# Shaping a minibinder against the DjlA N-terminal domain

The target is a co-chaperone DjlA N-terminal domain-containing protein from Halomonadaceae: MSMMASLQRWINEVSDSGSVAAEPDLRLATAVLLCEVVRADYQVEEVELQLMREQLSKQFQLDGEQLDELMNLAREEAESAVDHHRFVRELRDHWGYEQRVGLVQQMWALSWSDGAKDALEEHRIRALADLLHVSHSDFVRTRMVEQNRAAAEGKERN

The starting binder has 74 residues: MNLPEIQDEMMALFYEQLRLVRQLTPLQRRGETGSARFKRLYAKLDRVVARLDVLYVMEEEEKARIAARNGGPQ

Predicted starting complex, target first:
């Protein structure tokens, strides 16, 4: 399954539950939580950043300038944020359940993009999913979907 | 514990889990996983997760108790 097919499914899911261009606060909240997963320190992989850009661009229908602004704001907030509570609350209050599950699936897609998983990454996504009130069954399901997609991409290269 | 008390503790622990992961991540990236600080923080993370595992079960049991008592609603 190609990255484009995964992104198309995400866009369709979000468009159905969102309706219109999301409020700036929801765009920022989404980007900040994705930055938490991308490991926005010195060792962030270009693959993770590119996938995050593609997710946000298609999810919110952003052009390059809007996307650059969002990415910069999100990185600044993620680096300085001690309190993710505001962003989590914004998403819980304004998104339906399927949109929140979709965000958790985006997190797994980013996590698998560098090919390695470790316990801290799983703890991070588990905590974020729980804060977003995403059920444990959907947390596990989205992990498996994206794990299988990543494995298929590796098998495709072989 | 009643359902709101269970859920309040779970919320606090979710944020504590994130806080610990954020402290552990730079230590791991610097190769300091053998340090006393890393081991102490990771042990704290393990305890948070162990408590959450208990609370998940308690939450489901309390939800079932409430559903059985009320016939479903609320």
């Amino acid at each position: 399954m190609s990255m484009m097919a995964s992104l198309q499914r995400w866009i369709n899911e979000v468009s159905d539950s969102g309706s219109v261009a999301a409020e700036p606060d929801l765009r920022l909240a989404t980007a900040v939580l994705l930055c938490e997963v991308v490991r926005a320190d010195y060792q962030v992989e270009e693959v993770e950043l590119q996938l995050m850009r593609e997710q946000l661009s298609k999810q919110f229908q952003l052009d390059g300038e809007q996307l650059d602004e969002l990415m910069n704001l999100a990185r600044e907030e993620a680096e300085s944020a001690v309190d993710h509570h505001r962003f989590v609350r914004e998403l819980r209050d304004h998104w339906g359940y399927e949109q929140r599950v979709g965000l958790v699936q985006q997190m797994w897609a980013l996590s698998w993009s560098d090919g390695a998983k470790d316990a801290l990454e799983e703890h991070r996504i588990r905590a974020l999913a729980d804060l977003l009130h995403v059920s444990h069954s959907d947390f596990v399901r989205t992990r498996m979907v994206e794990q299988n997609r990543a494995a298929a991409e590796g098998k495709e290269r072989n | 514990m009643n359902l709101p008390e269970i859920q309040d503790e779970m919320m606090a622990l979710f944020y504590e889990q994130l806080r610990l992961v954020r402290q552990l991540t730079p230590l791991q990236r610097r190769g300091e996983t053998g340090s006393a600080r890393f081991k102490r923080l990771y042990a704290k993370l393990d305890r948070v997760v162990a408590r959450l595992d208990v609370l998940y079960v308690m939450e489901e049991e309390e939800k079932a108790r409430i559903a059985a008592r009320n016939g479903g609603p609320q």

The site is mostly helical, with the target's Leu120, Ala127, Leu128 and Leu131 offering a nonpolar surface among charged residues such as Glu36, Arg39, Arg124, Arg126 and Asp130. The binder's first helix lies along it, supported by the second.

Every structure and every shift in binding described here is computed, not measured. Each trial alters the incumbent, the best design so far. Changed residues are always the binder's, and their partners the target's.

## Isoleucine in place of Tyr15, lysine in place of Arg22

Tyr15 rests on His85 and Leu131. Arg22 forms a salt bridge with Glu36 and hydrogen-bonds to the backbone of Ala78 and Ala81. Would you expect a stronger or weaker binder?

Much weaker, by prediction, so the starting design stays. Lysine keeps the salt bridge but loses the backbone bonds, and isoleucine reaches only His85. Either loss could contribute.

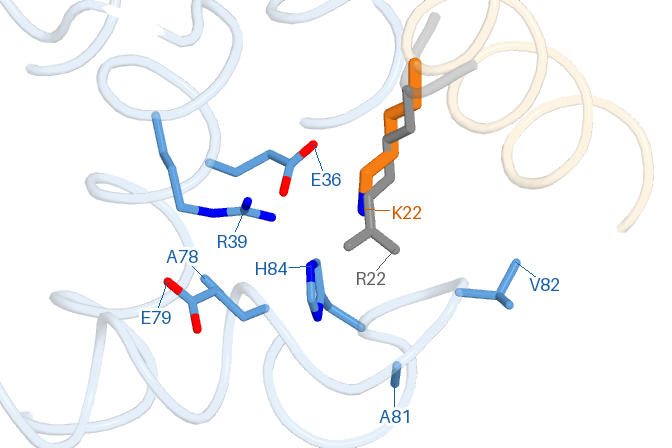
Lysine in place of Arg22 near Glu36, Ala78 and Ala81, with the old side chain gray, the new one orange and target residues blue. Dashes in these pictures mark polar contacts in a single prediction; the text follows the consensus of the predictions, so the two can differ.

## Leucine in place of Phe14, isoleucine of Tyr15, lysine of Leu24, asparagine of Asp53

Both rings touch Leu131, Leu24 meets Leu120, and Asp53 pairs with Arg126. Could you say whether these changes favour binding?

They are predicted to be very unfavourable, and are dropped. No reliable pose emerges, so we can only suspect the cost of removing aromatic packing and a charge pair together.

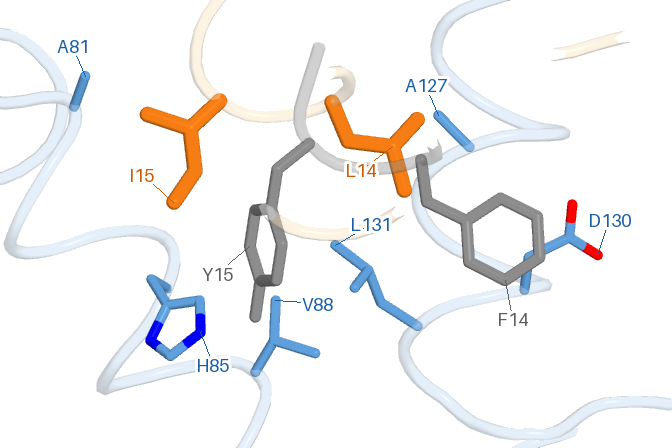
Leucine in place of Phe14 and isoleucine in place of Tyr15, with the target's His85, Asp130 and Leu131.

## Proline in place of Leu18, phenylalanine in place of Leu45

Leu18 nestles against Arg124, Ala127 and Leu128, while Leu45 touches His123. Does the binder now bind more or less avidly?

Far less avidly, the model suggests, and the incumbent stands. The complex cannot be placed with confidence. Proline lacks the backbone hydrogen a helix needs, making it the likelier culprit.

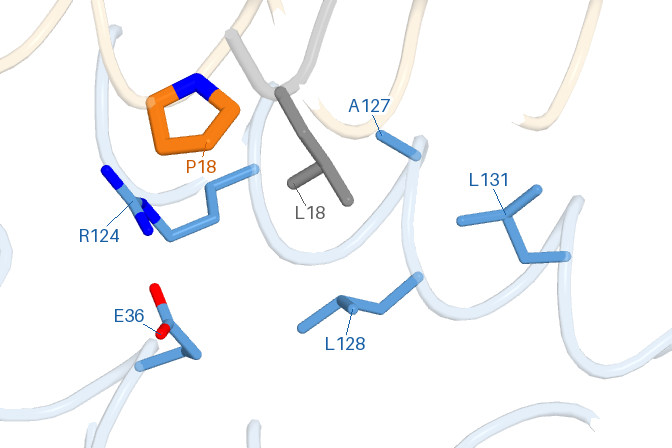
Proline in place of Leu18, beside the target's Arg124, Ala127 and Leu128.

## Phenylalanine in place of both Leu18 and Leu24

Leu18 occupies the middle of the site, and Leu24 covers Leu120. Does this variant hold on more tightly?

Seemingly not; its predicted grip is similar, and it is not kept. Phe18 adds Glu36, His84 and Leu131 but leaves Arg124, while Phe24 still meets Leu120. Elsewhere, binder Gln17 gains a hydrogen bond and Gln28 loses one. There appears to be room for rings, with gains and losses perhaps cancelling.

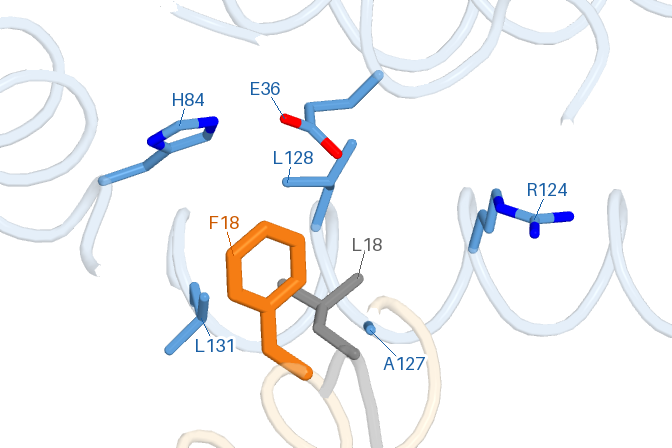
Phenylalanine in place of Leu18, among the target's Glu36, His84, Leu128 and Leu131.

## Asparagine in place of Leu18, lysine of Arg22, leucine of Gln28, isoleucine of Val49

Leu18 supplies central packing, Arg22 pairs with Glu36, Gln28 hydrogen-bonds to Asp118, and Val49 only grazes His123 and Arg126. What is the predicted effect on binding?

Strongly negative, so nothing carries forward. The pose is uncertain, though polar asparagine is plausibly a poor match for Ala127 and Leu128.

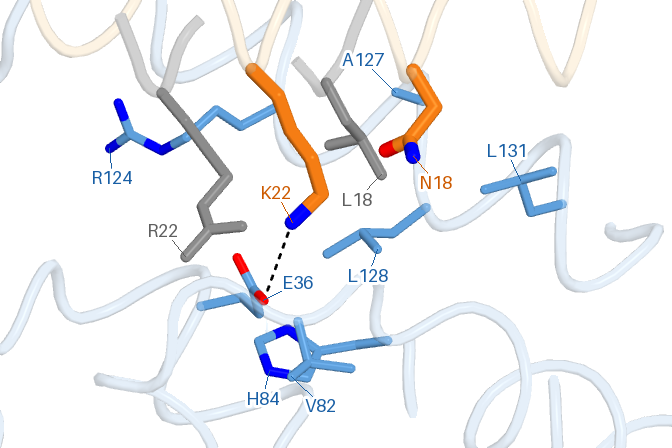
Lysine in place of Arg22 and asparagine in place of Leu18, with the target's Glu36, Ala127 and Leu128.

## Isoleucine in place of Phe14, methionine of Tyr15, isoleucine of Val48, glutamate of Val49

Phe14 lies on Asp130 and Leu131, and Tyr15 on His85 and Leu131. Val48 has no lasting partner, and Val49 hardly any. Stronger or weaker?

Far weaker in the calculation, and the incumbent remains. Ile14 keeps the same partners, Met15 loses Leu131, and Ile48 stays uninvolved. Glu49 hydrogen-bonds to His123 and leans on Arg126. Losing both rings may outweigh that gain.

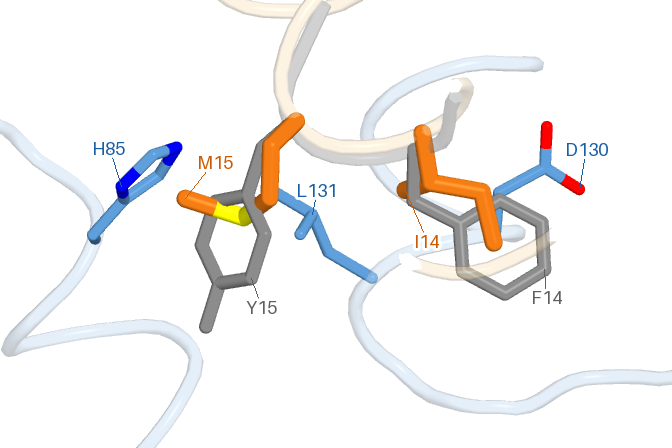
Methionine in place of Tyr15 and isoleucine in place of Phe14 near His85, Asp130 and Leu131, with the old binder overlaid on the new pose.

## Tryptophan in place of Phe14, aspartate of Leu45, proline of Val49, glycine of Asp53

Phe14 covers Asp130 and Leu131, while the other three, on the second helix, face His123 or Arg126. Is this a favourable set?

No, it is predicted to be highly unfavourable and is discarded. No trustworthy pose is found. Proline and glycine probably unsettle the second helix, so we learn little about tryptophan.

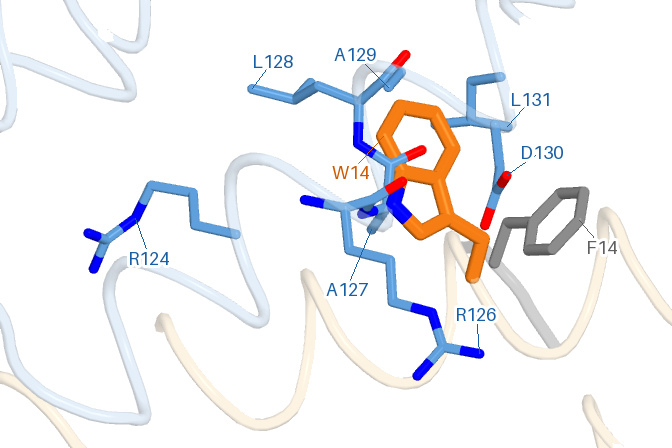
Tryptophan in place of Phe14 near Asp130 and Leu131, with the variant overlaid on the earlier pose.

## Phenylalanine in place of Tyr15, threonine in place of Gln17

Tyr15 spans His85 and Leu131; Gln17 hydrogen-bonds to His123 and touches Ala127. Is binding more or less avid?

Apparently neither; predicted binding is about the same, and the incumbent holds. The pose shifts, with Phe15 on His84 and His85, and Thr17 keeping only Ala127. New packing by the binder's Gln7 and Met10 may offset what Phe14 and Leu18 lose.

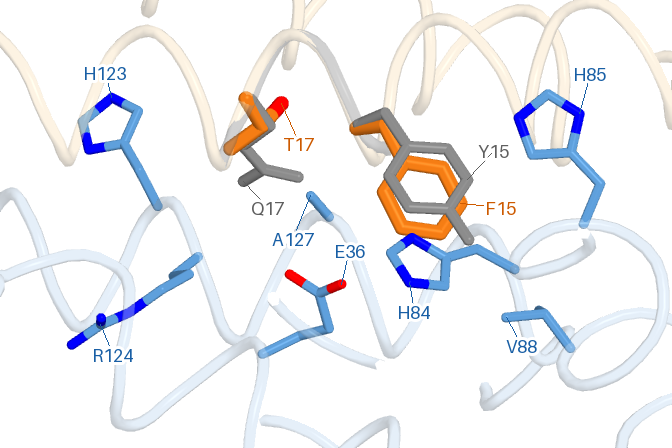
Phenylalanine in place of Tyr15 and threonine in place of Gln17 near His84, His85 and Ala127, with the old binder overlaid on the new pose.

## Tyrosine in place of Val21, arginine in place of Gln28

Val21 fits against Leu120 and Arg124, and Gln28 meets Asp118 and Leu120. Does the grip tighten?

It is predicted to loosen greatly, and both changes go. Without a dependable pose we can only guess that tyrosine crowds a snug spot, or that the target's Arg39 repels the new arginine.

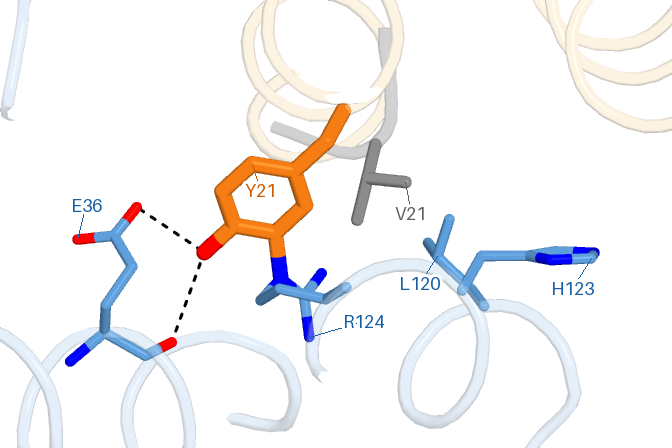
Tyrosine in place of Val21, beside the target's Leu120, His123 and Arg124.

## Lysine in place of Leu24, histidine in place of Arg29

Leu24 lies against Leu120, and Arg29 sits near the like-charged Arg39. What is the effect on binding?

Sharply negative, as modelled, with no convincing pose; the incumbent survives. Any relief from repulsion may matter less than putting a charge against Leu120.

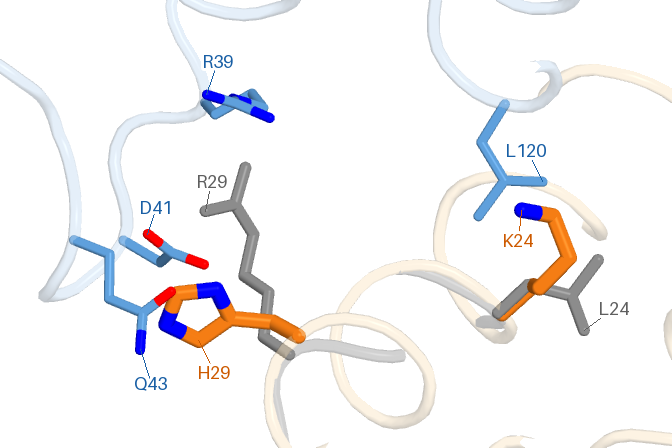
Histidine in place of Arg29 and lysine in place of Leu24 near Arg39 and Leu120, with the variant overlaid on the earlier pose.

## Arginine in place of Phe14, glutamine of Leu18, leucine of Gln28, isoleucine of Asp53

Phe14 and Leu18 cover the nonpolar stretch from Ala127 to Leu131, while Gln28 bonds to Asp118 and Asp53 to Arg126. Would you call the result stronger or weaker?

Much weaker, the prediction says, and it is set aside. The pose is unresolved, but polar groups now replace oily ones and the reverse, probably mismatching both kinds of surface.

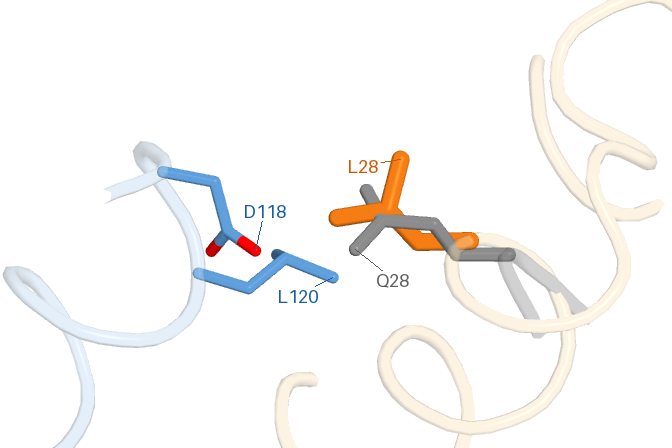
Leucine in place of Gln28 near Asp118 and Leu120, with the variant overlaid on the earlier pose.

## Tyrosine in place of Phe14, alanine of Val21, phenylalanine of Gln28, lysine of Arg29

Phe14 touches Asp130 and Leu131, Val21 and Gln28 share Leu120, and Arg29 neighbours Arg39. Do these changes favour binding?

No, the computed result is far poorer, and the incumbent stays. No firm pose is available to explain it, though alanine offers less packing and phenylalanine cannot replace glutamine's hydrogen bond.

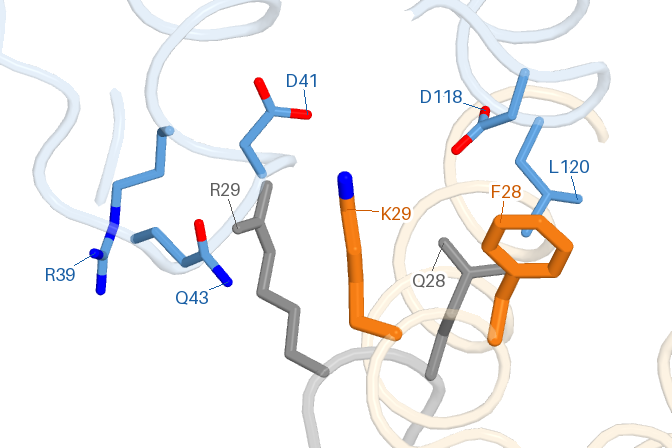
Lysine in place of Arg29 and phenylalanine in place of Gln28, with the target's Arg39, Asp118 and Leu120.

## Tryptophan in place of Leu18, glutamate in place of Val49

Leu18 contacts Arg124, Ala127 and Leu128; Val49 just brushes His123 and Arg126. More avid binding, or less?

More avid, by prediction, and this becomes the incumbent. Trp18 spreads across Glu36, Ala127, Leu128 and Leu131. Glu49 forms a salt bridge with Arg126 and hydrogen-bonds to His123, as the binder's Tyr42 now does too.

A broad ring suits the nonpolar centre, and an acid suits Arg126. Yet phenylalanine at 18 appeared in a tie and Glu49 in a heavy loss, so neither change can claim the gain alone.

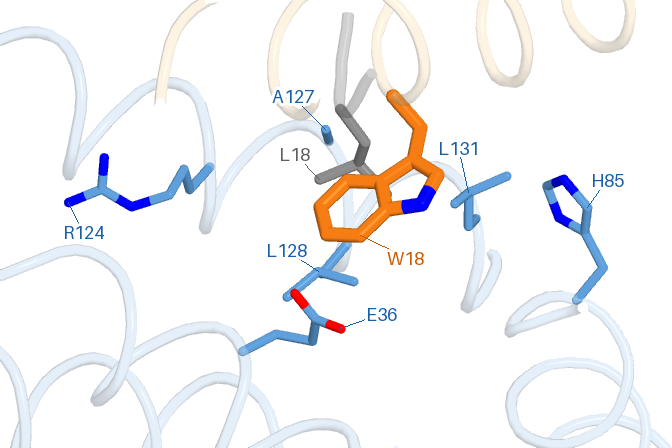
Tryptophan in place of Leu18, among the target's Glu36, Ala127, Leu128 and Leu131.

## Glutamate in place of Met11, lysine of Arg22, aspartate of Thr25, glutamate of Gln28

In the new incumbent, Met11 touches His133 and Thr25 touches Ala40. Arg22 binds Glu36 and His84 but lies near Arg39, and Gln28 meets Asp118 and Leu120. Does this variant hold on more tightly?

Seemingly yes; its predicted grip improves, and it takes over as incumbent. Salt bridges join Glu11 to Arg92, Asp25 to Arg124, and Glu28 to Arg39. Glu11 also hydrogen-bonds to His133, while Lys22 keeps Glu36 without crowding Arg39.

Matching the target's arginines probably outweighs placing Glu28 near the acidic Asp118. Lys22, seen earlier in poor variants, is evidently tolerable in this company.

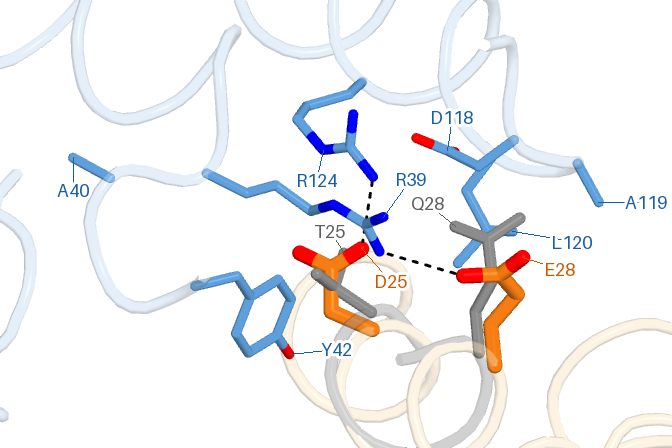
Glutamate in place of Gln28 and aspartate in place of Thr25, with the target's Arg39, Asp118, Leu120 and Arg124.

## Arginine in place of Glu11, phenylalanine of Tyr15 and Arg29, leucine of Glu49

Glu11 pairs with Arg92 and Glu49 with Arg126. Tyr15 rests on His85 and Leu131, and Arg29 on the target's Tyr42. What is the predicted effect?

Neutral, so the incumbent stays. Both salt bridges vanish, but Arg11 holds His133 and Leu49 still touches Arg126. Phe15 keeps tyrosine's partners, and Phe29 adds Gln43. That packing and new hydrogen bonds from binder Gln17 and Asp25 may compensate; neither lost bridge looks indispensable.

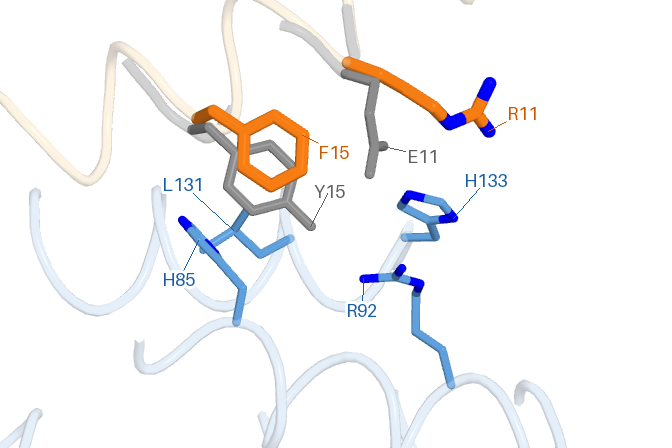
Phenylalanine in place of Tyr15 and arginine in place of Glu11, with the target's His85, Arg92, Leu131 and His133.

## Histidine in place of Phe14, leucine in place of Tyr15

Phe14 now covers Asp130, Leu131 and His133, and Tyr15 spans His85 and Leu131. Stronger or weaker?

Weaker, as computed, and the changes are dropped. His14 loses His133 and Leu15 loses Leu131. The smaller side chains probably cover this patch less well, despite a new salt bridge from binder Arg29 to Asp41.

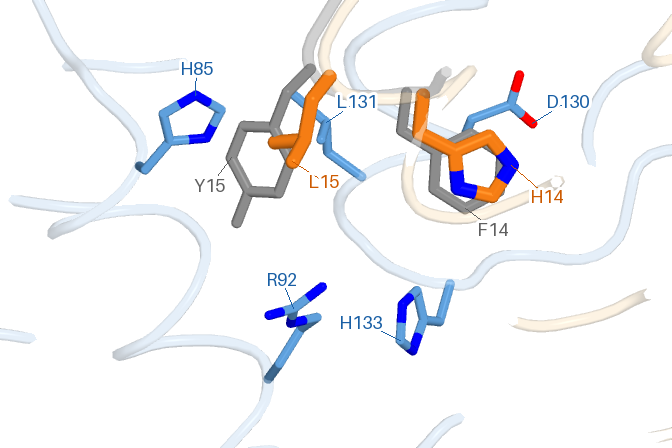
Histidine in place of Phe14 and leucine in place of Tyr15, with the target's His85, Asp130, Leu131 and His133.

## What does this target want?

The best design carries Glu11, Trp18, Lys22, Asp25, Glu28 and Glu49. It is predicted to bind far better than the start, with a confidently modelled interface.

Its sequence is: MNLPEIQDEMEALFYEQWRLVKQLDPLERRGETGSARFKRLYAKLDRVEARLDVLYVMEEEEKARIAARNGGPQ

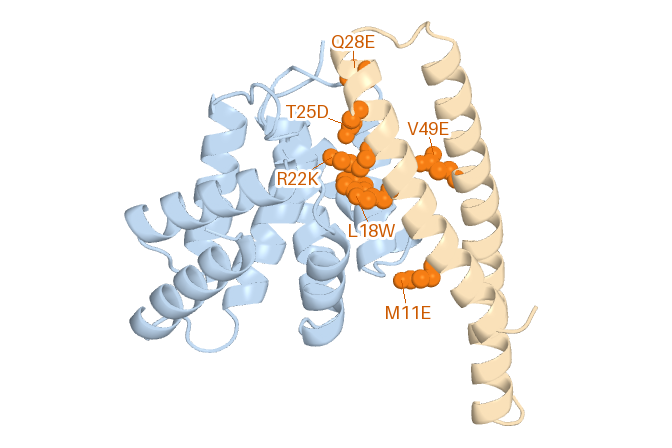
The whole final complex, with the target pale blue, the binder pale orange and the side chains that differ from the start as orange spheres.

The predictions favour a nonpolar core on the binder's first helix: phenylalanine at 14 and tyrosine or phenylalanine at 15 near Leu131, a large hydrophobe at 18 over Ala127 and Leu128, compact valine at 21, and a nonpolar residue at 24 against Leu120.

Around that core they favour complementary charge: acids at 11, 25 and 28 facing Arg92, Arg124 and Arg39, and a base at 22 facing Glu36. On the second helix, Glu49, Asp53 and Tyr56 gather around Arg126, while binder Tyr42 and Leu45 meet His123. Positions 11 and 49 seem to allow alternatives.

They disfavour aliphatic residues at 14 and 15, small polar residues at 18, lysine at 24, and proline within either helix. Because the changes always came in groups, these preferences are inferences about combinations.